The surface that this nanobody covered lay on a START domain-containing protein from Aphanomyces. It joined a largely hydrophobic helical stretch to two neighboring loops, one presenting a phenylalanine, and it included two acidic side chains.

The target sequence was: MATASRPDADYAAFGRESARMLMNRVSEKDTSVAWSHVKEYDGINISRGVVDDNDWNVIKAVGIVRCPARILADRLTDPKEMKTFDENTDVCNVLVDVDDRTKVLHVKAKAVFPTTARDFVVVTAKEESIESKNLTIVIASRSVKHDAAPLDPSYVRATTYLSGYVIRSTSTSACEVTMLVHMNLGGSLPSFVINMLAVDAPLHLIGKLRELYADPDSD

The starting nanobody was: QLQLQESGPGLVKPSETLSLTCTVSGGSSSGGKILYGWIRQPPGKGLEWIGHIDNSGSTDYEPSLENRVTISVDTSKNQFSLKLSSVTAADTAVYYCARLEAGLVRSHRGQGTLVTVSS

Predicted complex (target, then binder):
Amino acid sequence: MATASRPDADYAAFGRESARMLMNRVSEKDTSVAWSHVKEYDGINISRGVVDDNDWNVIKAVGIVRCPARILADRLTDPKEMKTFDENTDVCNVLVDVDDRTKVLHVKAKAVFPTTARDFVVVTAKEESIESKNLTIVIASRSVKHDAAPLDPSYVRATTYLSGYVIRSTSTSACEVTMLVHMNLGGSLPSFVINMLAVDAPLHLIGKLRELYADPDSD
Amino acid sequence: QLQLQESGPGLVKPSETLSLTCTVSGGSSSGGKILYGWIRQPPGKGLEWIGHIDNSGSTDYEPSLENRVTISVDTSKNQFSLKLSSVTAADTAVYYCARLEAGLVRSHRGQGTLVTVSS
């Protein structure tokens, strides 16, 4: 048994629930979110979701990546790749390697001057499903507490309410990636930081996935 | 190796305009939206965002300062500037310039320059 406050089976179950929750939100079965369009650029669509009684909006970014769904999912769940495709990540530590689908991560984000850098602790889980004849892979995260990642005054501890990726196969060589982020970043942030994280960073991230993993000849 | 350096007078009289220039040298853009910004730290206080201008000329200023602030960028000289009008002793601070690559969520800042508002 690891040193965690939870058995590994509890993390796996928590992760499976996170994946179910993410799929419901992306499919809009979660009626607690009111969506509105924000921006479209280069075939990437950014939407904002307002959640009742929650001051933090949900960010949704949708784009096509010319990469097989399973290959992209393997890249997105590899901790060694995280700093490569997510340039906002400074450090990603695996606190618990629960199984081949579930990990507990402590992630430290880069600071944007003059703000204080954020960190967060999540259970991240990968699940596959077949729905409407298409392969869908869900990678979902929610925050937990973990004794190996105590509060550090160099960081503001953020809370991931529900974040991740829904990767829907569109052909043998392409997929639609939906990135969803719902986090309490803590503290007070200048409006330029909020706008950058809500629009510029998601646009760049999906563009980076295309740059790194798409096959330009796979038409 | 992107470097930022503030320049301008270190002493400004009350009611006059504080004017600073930031010179950007080295490095290359990885593309995308760039923000050029000014931040200050008054004595014994935290960092205060003043405002930003992006590479399309769109500005965003701290609401309490917006009627006194002008930020501009001159891409031909790799410079951007701050003008803060009608200064008082409350505007005494260390002033920092910063350049942010918005999509990368990455920032660089200068060393800071002290500006004292005094008669």
């Amino acid at each position: 048994m690891a040193t965690a406050s939870r058995p590994d089976a509890d993390y796996a179950a928590f992760g499976r629930e996170s994946a179910r929750m993410l799929m419901n939100r992306v499919s809009e079965k979660d009626t607690s979110v009111a969506w509105s369009h924000v921006k479209e650029y280069d075939g990437i669509n950014i939407s904002r979701g307002v959640v009742d009684d929650n001051d933090w909006n949900v960010i949704k970014a949708v784009g096509i990546v010319r990469c097989p769904a399973r290959i992209l999912a393997d890249r997105l769940t590899d901790p060694k790749e995280m700093k490569t495709f997510d340039e906002n990540t400074d450090v990603c530590n695996v606190l618990v390697d629960v199984d081949d689908r579930t990990k507990v991560l402590h992630v430290k984000a880069k600071a944007v001057f003059p703000t204080t850098a954020r960190d967060f602790v999540v259970v991240t889980a990968k699940e596959e499903s077949i729905e409407s004849k298409n392969l869908t892979i869900v990678i979902a995260s929610r925050s937990v507490k973990h004794d190996a990642a105590p509060l550090d005054p160099s960081y503001v501890r953020a809370t991931t309410y529900l974040s991740g990726y829904v990767i829907r196969s569109t052909s043998t060589s392409a997929c639609e990636v939906t990135m969803l982020v719902h986090m309490n970043l803590g503290g007070s942030l200048p409006s330029f930081v909020i706008n950058m994280l809500a629009v510029d960073a998601p646009l760049h991230l999906i563009g980076k996935l295309r740059e790194l993993y798409a096959d330009p000849d796979s038409d | 190796q992107l470097q930022l350096q503030e320049s301008g007078p270190g002493l400004v009289k009350p009611s006059e305009t504080l004017s600073l220039t930031c010179t950007v040298s080295g490095g290359s853009s990885s593309g995308g939206k760039i923000l050029y910004g000014w931040i200050r730290q008054p004595p014994g206080k935290g960092l205060e965002w003043i405002g930003h201008i992006d590479n399309s000329g769109s500005t965003d200023y701290e609401p309490s300062l917006e009627n006194r602030v002008t930020i501009s960028v001159d891409t031909s000289k790799n410079q951007f500037s701050l003008k803060l009008s009608s200064v008082t002793a409350a505007d005494t601070a260390v002033y920092y310039c910063a350049r942010l690559e918005a999509g990368l969520v990455r920032s660089h800042r200068g060393q800071g320059t002290l500006v004292t508002v005094s008669s």

Residues are numbered sequentially along each chain, not by an antibody scheme. Every structure and binding change described here was a computed prediction, and none was observed in an experiment.

In the starting model, the binder's framework residues Ile39, Leu47, Tyr96 and Arg109 gathered around target Phe113, while its Trp49 and His52 met target Phe192. CDR3 touched both helix and loops. Each step made replacements in the best design so far, which I will call the parent.

Looking at K33R, in CDR1, the predicted binding verdict was favorable. The binder's lysine had formed a salt bridge with target Asp200, and arginine kept it. Its longer reach and broader charged group may have suited the carboxylate better. This variant became the parent.

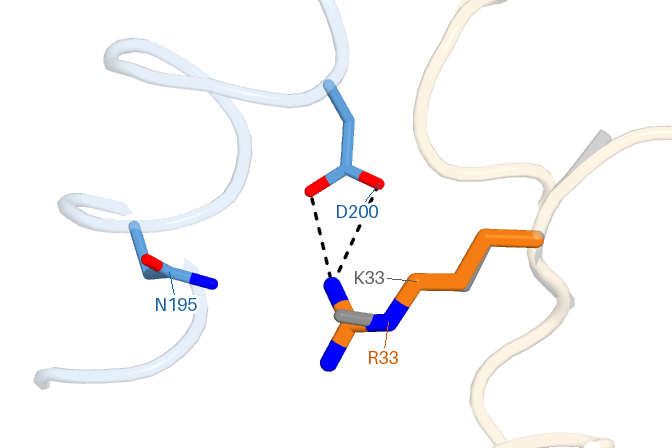
K33R beside target Asn195 and Asp200, with the old side chain gray, the new one orange and target residues blue. Throughout, dashed lines are the polar contacts of just the one model drawn; the discussion ignores those that don't recur across predictions.

When A98M and A102I were made in CDR3, the nanobody was predicted to bind far worse. Its Ala98 had grazed target Phe113, and its Ala102 had rested against target Met196 and Asp200. The variant could not be placed reliably, so crowding by the larger side chains was only a plausible explanation. Both alanines stayed.

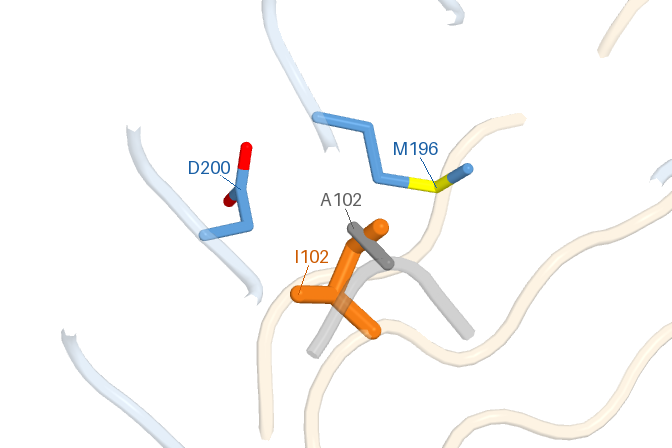
A102I laid onto the parent's pose, with target Met196 and Asp200.

Introducing R33K and A98L lowered predicted binding sharply. With no dependable pose, the fate of the bridge to target Asp200 was unknown. However, this variant differed from the starting nanobody only by Leu98, which suggested that there was little room for bulk near target Phe113. The parent was kept.

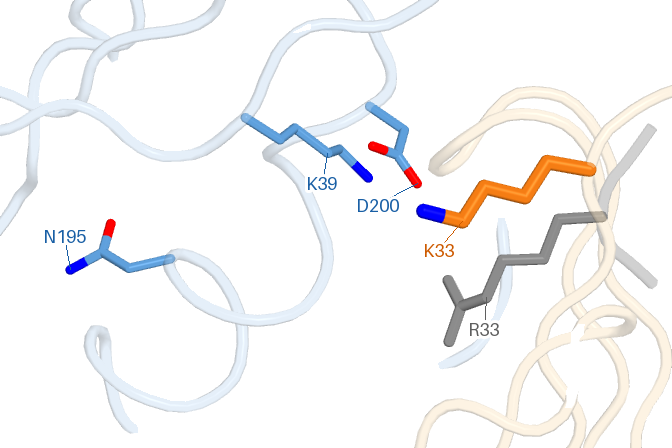
R33K with target Lys39, Asn195 and Asp200.

For D60E in CDR2 with L100Y in CDR3, the computed verdict was favorable. Binder Glu60 preserved the aspartate's hydrogen bond to target Ser191. Binder Tyr100 retained leucine's contacts with target Val112 and Phe192, added Phe113 and Met196, and hydrogen-bonded to the Phe113 backbone. Nearby, binder Leu35 gained contact with target Met196, while binder Arg106 came close to the like charge of target Lys110.

An aromatic ring with a polar tip seemed well suited to a greasy patch bordered by accessible backbone, although this step did not separate the two replacements. Both were carried forward.

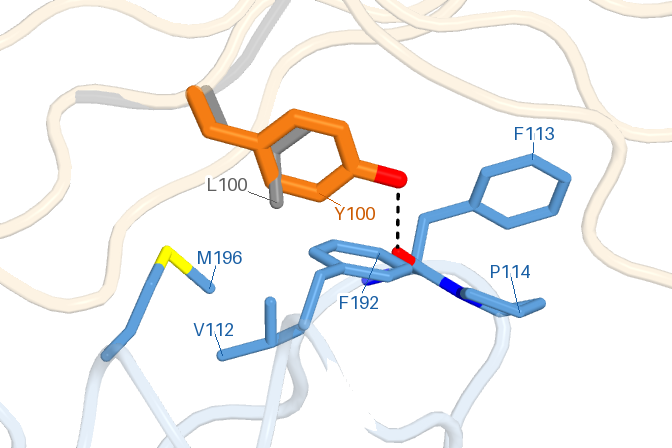
L100Y among target Val112, Phe113, Pro114, Phe192 and Met196.

With E60Y and S107N, the nanobody was expected to bind much worse. Its Tyr60 gave up the hydrogen bond to target Ser191 and only brushed Met196. In CDR3, Asn107 kept serine's bond to the target Phe113 backbone but lost the packing against Val112. The pose moved, costing CDR3 contacts with target Met196 and Leu197, and neither replacement was retained.

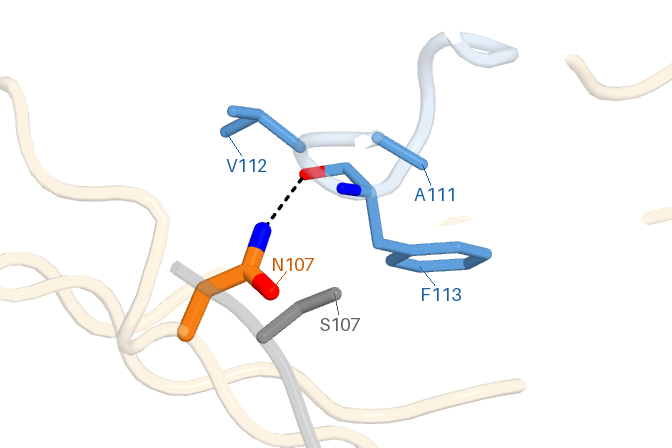
S107N beside target Ala111, Val112 and Phe113.

Introducing H52M and A102K lowered modelled binding. In CDR2, methionine still met target Phe192, as histidine had. Binder Lys102, however, left alanine's place against target Met196 and Asp200 and lay against His204 in a shifted pose. You might have expected a salt bridge to that aspartate, but none appeared, perhaps because lysine was too long for so close a position. The parent stood.

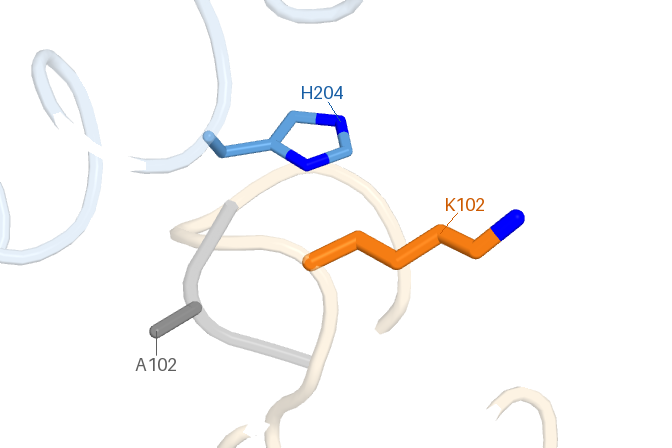
A102K near target His204, with the old binder laid onto the new pose.

Looking at L35Y alone, the predicted verdict was strongly unfavorable. This CDR1 leucine had leaned on target Met196, whereas tyrosine met Leu197 and the binder shifted. New contacts formed, but its Arg33 lost target Asp200, its His52 lost Phe192 and its Glu60 lost Ser191. The larger ring apparently could not fit without unseating the rest of the interface, and leucine stayed.

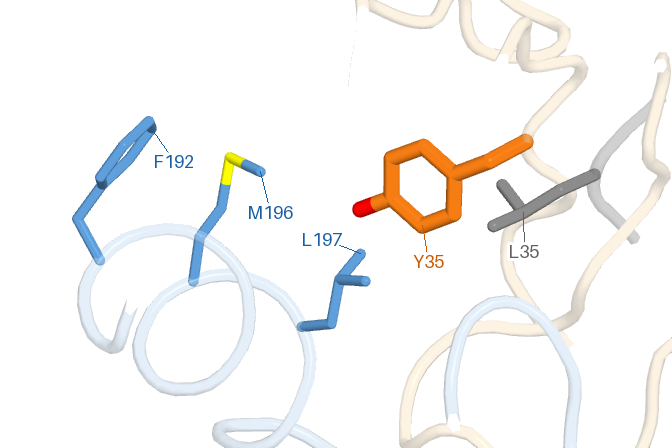
L35Y with target Phe192, Met196 and Leu197.

When Y100L and L104P were made, the model had the nanobody binding far worse. Its Leu100 still touched target Val112, Phe192 and Met196, but lost both the packing and the hydrogen bond at Phe113. Binder Pro104 kept leucine's contacts with target Glu87 and His204, yet may have constrained CDR3, since neighboring Val105 lost target Asn88 and Leu197. The pair was dropped.

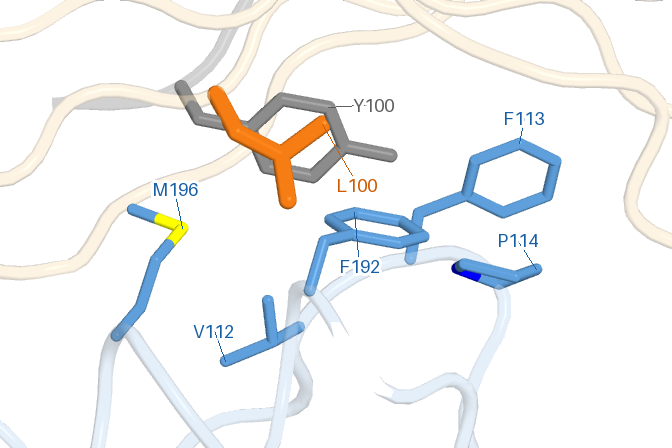
Y100L among target Val112, Phe113, Pro114, Phe192 and Met196.

Introducing G103V and L104E in CDR3 greatly reduced predicted binding. Valine settled against target His204, which glycine had scarcely reached, but glutamate made only glancing contact with target Glu87 and His204, where leucine had packed. Repulsion between the two glutamates was a reasonable suspect, as was the loss of glycine's flexibility. The parent was unchanged.

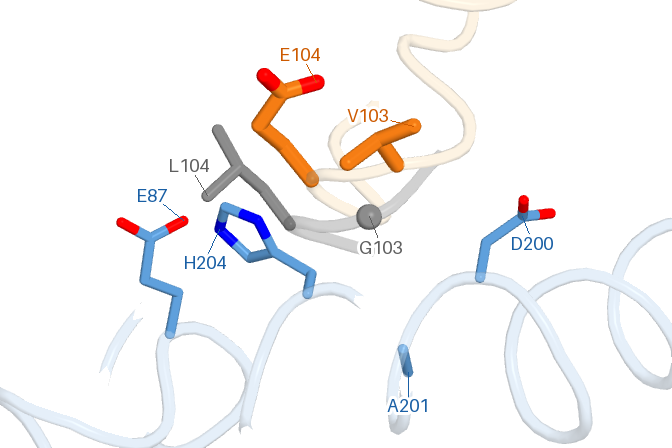
G103V and L104E with target Glu87, Asp200, Ala201 and His204.

For V105T with R106D, also in CDR3, the computed verdict was heavily unfavorable. Binder Val105 had sat against target Asn88, Val112 and Leu197, and threonine put a hydroxyl into that mostly nonpolar setting. Aspartate might have relieved the charge opposition with target Lys110, but no trustworthy pose emerged to show it. Neither replacement went forward.

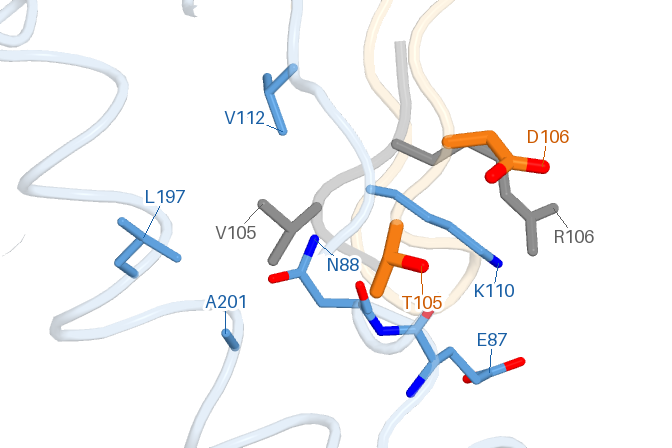
V105T and R106D laid onto the parent's pose, with target Glu87, Asn88, Lys110, Val112 and Leu197.

With R33K and G103R, the nanobody was predicted to bind much less well. In the parent, Arg33 had bridged to target Asp200, and Gly103 had skimmed the target helix nearby. The variant's placement was uncertain. Since lysine had made that bridge before, the large arginine in place of glycine seemed the likelier difficulty. The parent remained.

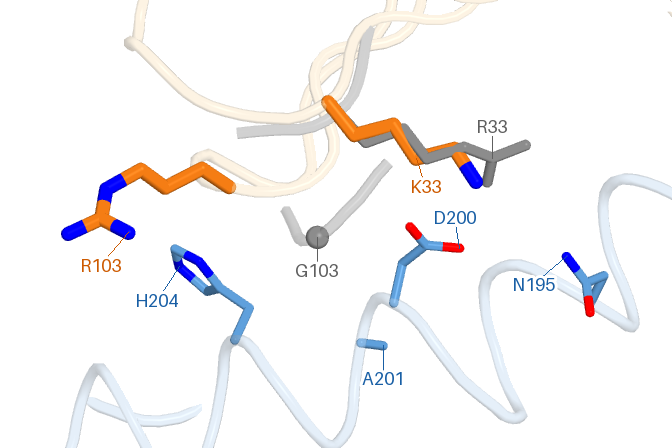
R33K and G103R laid onto the parent's pose, with target Asn195, Asp200, Ala201 and His204.

Introducing Y100M and S107Q cut computed binding steeply and left no reliable pose. Both original residues had touched target Val112 and hydrogen-bonded to the backbone of target Phe113. Methionine lacked tyrosine's hydroxyl, and glutamine was much longer than serine, so this step may have loosened both holds on that loop. It was set aside.

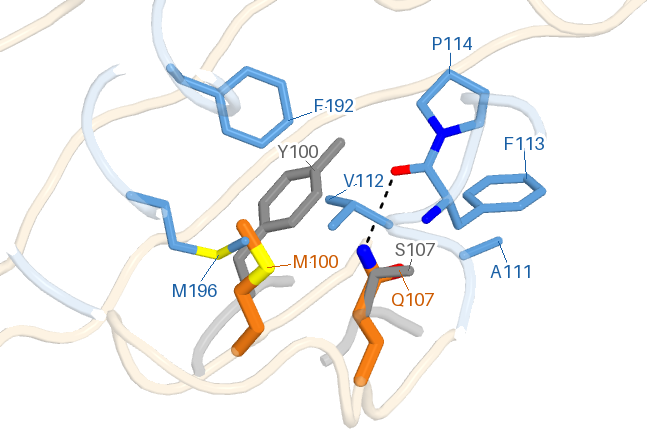
Y100M and S107Q with target Val112, Phe113, Phe192 and Met196.

Looking at L35I with V105A, the predicted verdict was very unfavorable. Binder Leu35 had contacted target Met196, and binder Val105 had contacted Asn88, Val112 and Leu197. Both positions remained nonpolar, but moving one branch point and shortening the other side chain plausibly spoiled the fit. There was no credible pose to confirm this, and the parent was kept.

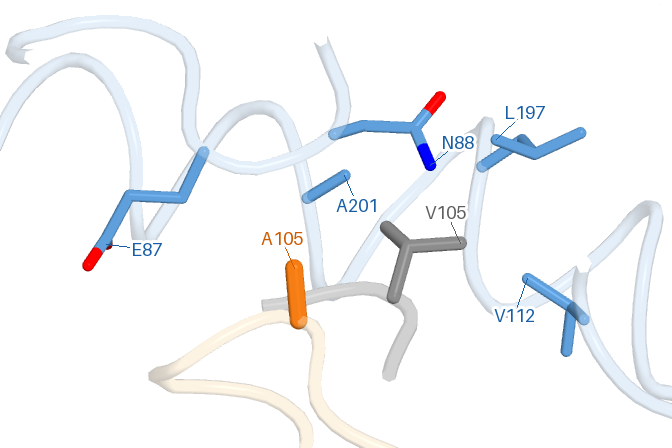
V105A laid onto the parent's pose, with target Glu87, Asn88, Val112, Leu197 and Ala201.

When G103H and S107L were made, the nanobody was expected to bind far worse. Histidine added a ring where glycine had just skirted the target helix, and leucine removed the hydroxyl beside the target Phe113 backbone. Either could have mattered, but the model could not settle on a placement. Both were discarded.

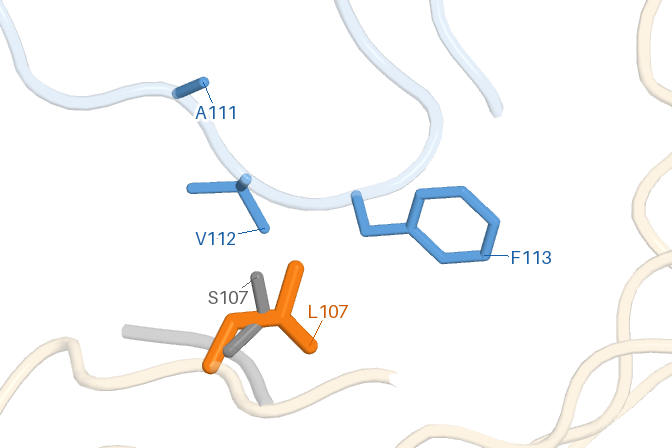
S107L laid onto the parent's pose, beside target Ala111, Val112 and Phe113.

Introducing H52F and G103F lowered predicted binding by a wide margin. Binder Phe52 kept the contact with target Phe192, and binder Phe103 reached target Leu203 and His204. The binder's Arg106 even gained a salt bridge to target Glu87, but its Arg33 and Ala102 both lost Asp200, and its Leu35 lost Met196. The new contacts apparently did not repay those losses, so the parent stayed.

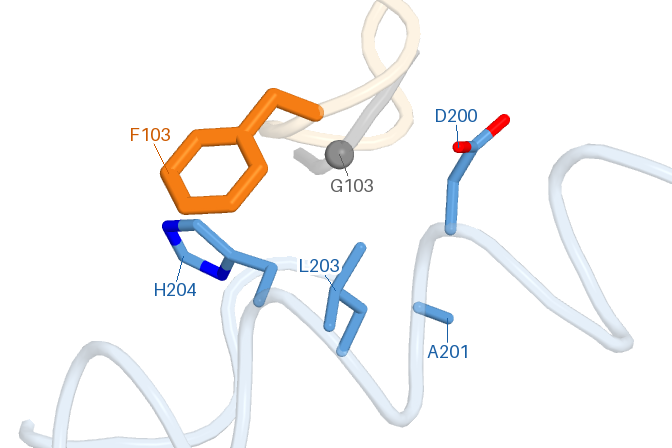
G103F with target Asp200, Ala201, Leu203 and His204.

For A102N with S107V, the modelled verdict was strongly unfavorable. Binder Asn102 traded target Met196 and Asp200 for His204, as lysine had, while binder Val107 lost serine's backbone hydrogen bond and hardly met target Val112 or Phe113. Binder Leu104 also swung away from target Glu87 and His204, suggesting that the small residues had helped keep CDR3 in register. Neither replacement was kept.

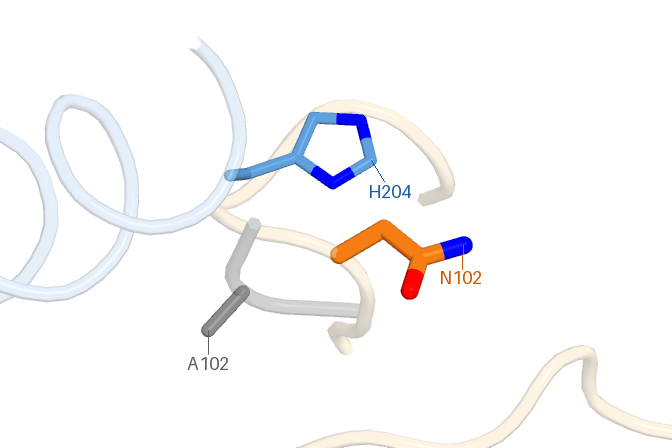
A102N near target His204, with the old binder laid onto the new pose.

With Y100T and L104G, the nanobody was predicted to bind far more weakly. Its Tyr100 had spanned the target's loop and helix, and its Leu104 had covered target Glu87 and His204. Shrinking both presumably removed much of that packing, although the resulting pose was too uncertain to interpret. The parent stood.

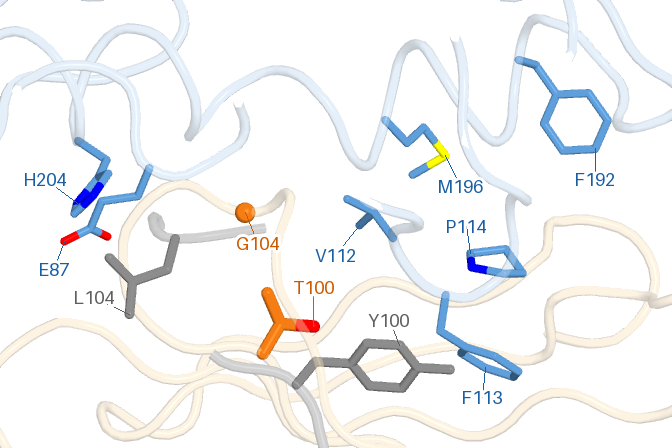
Y100T and L104G with target Glu87, Val112, Phe113, Phe192, Met196 and His204.

Introducing L104R and V105F raised predicted binding. Binder Arg104 kept leucine's packing against target Glu87 and His204 and added a salt bridge to Glu87. Binder Phe105 retained valine's contacts with target Asn88, Val112 and Leu197 and extended to Lys110, Ala111, Val193 and Met196. Binder Arg106 also no longer lay close to target Lys110. Complementary charge and fuller packing could each have helped, but their shares were not separated. Both replacements were kept.

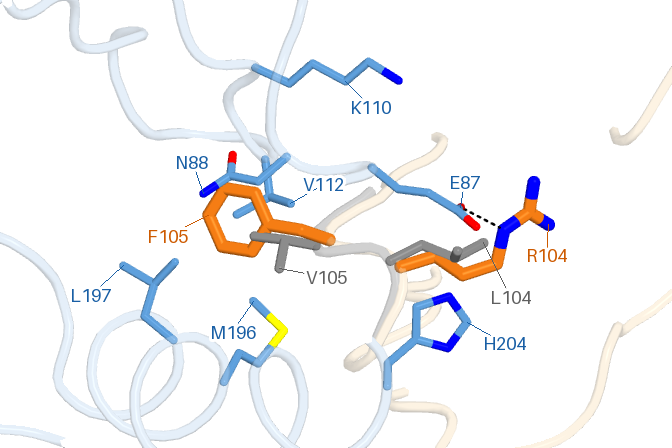
L104R and V105F among target Glu87, Asn88, Lys110, Val112, Met196, Leu197 and His204.

That variant was the best overall. It carried K33R, D60E, L100Y, L104R and V105F, had a confidently modelled interface, and was predicted to bind far better than the starting nanobody.

Its sequence was: QLQLQESGPGLVKPSETLSLTCTVSGGSSSGGRILYGWIRQPPGKGLEWIGHIDNSGSTEYEPSLENRVTISVDTSKNQFSLKLSSVTAADTAVYYCARYEAGRFRSHRGQGTLVTVSS

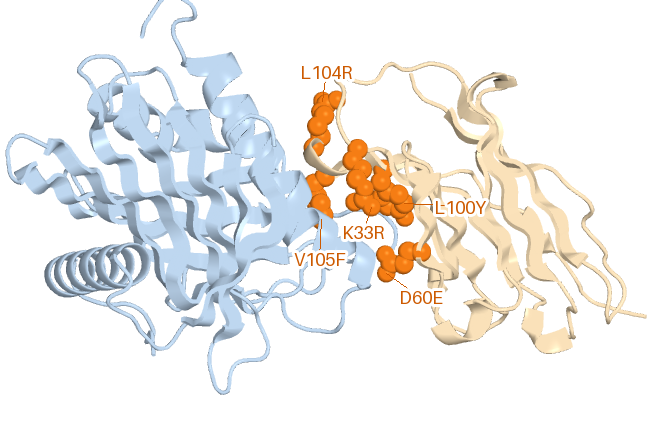
The whole final complex, with the target pale blue, the binder pale orange and the side chains that differ from the start as orange spheres.

So what did this target want from a binder? The predictions favored a hydrophobic center, with aromatic residues at binder positions 100 and 105 joining the target's Val112 loop to its helix. Around them, the framework enclosed target Phe113, binder Trp49 and His52 met target Phe192, and binder Leu35 rested on target Met196. The favored polar partners were arginines at binder positions 33 and 104 for target Asp200 and Glu87, binder Glu60 for target Ser191, and binder Tyr100 and Ser107 for the target Phe113 backbone.

The predictions also favored keeping the binder's Ala98, Ala102, Gly103 and Ser107 small. They went against tyrosine at its position 35, loss of the ring at 100, glutamate, proline or glycine at 104, and a smaller or more polar residue at 105. Most of those warnings came from paired replacements, so they were less certain for any single position. Across the series, added bulk was favored only when the existing holds on target Phe113, Phe192 and Asp200 survived.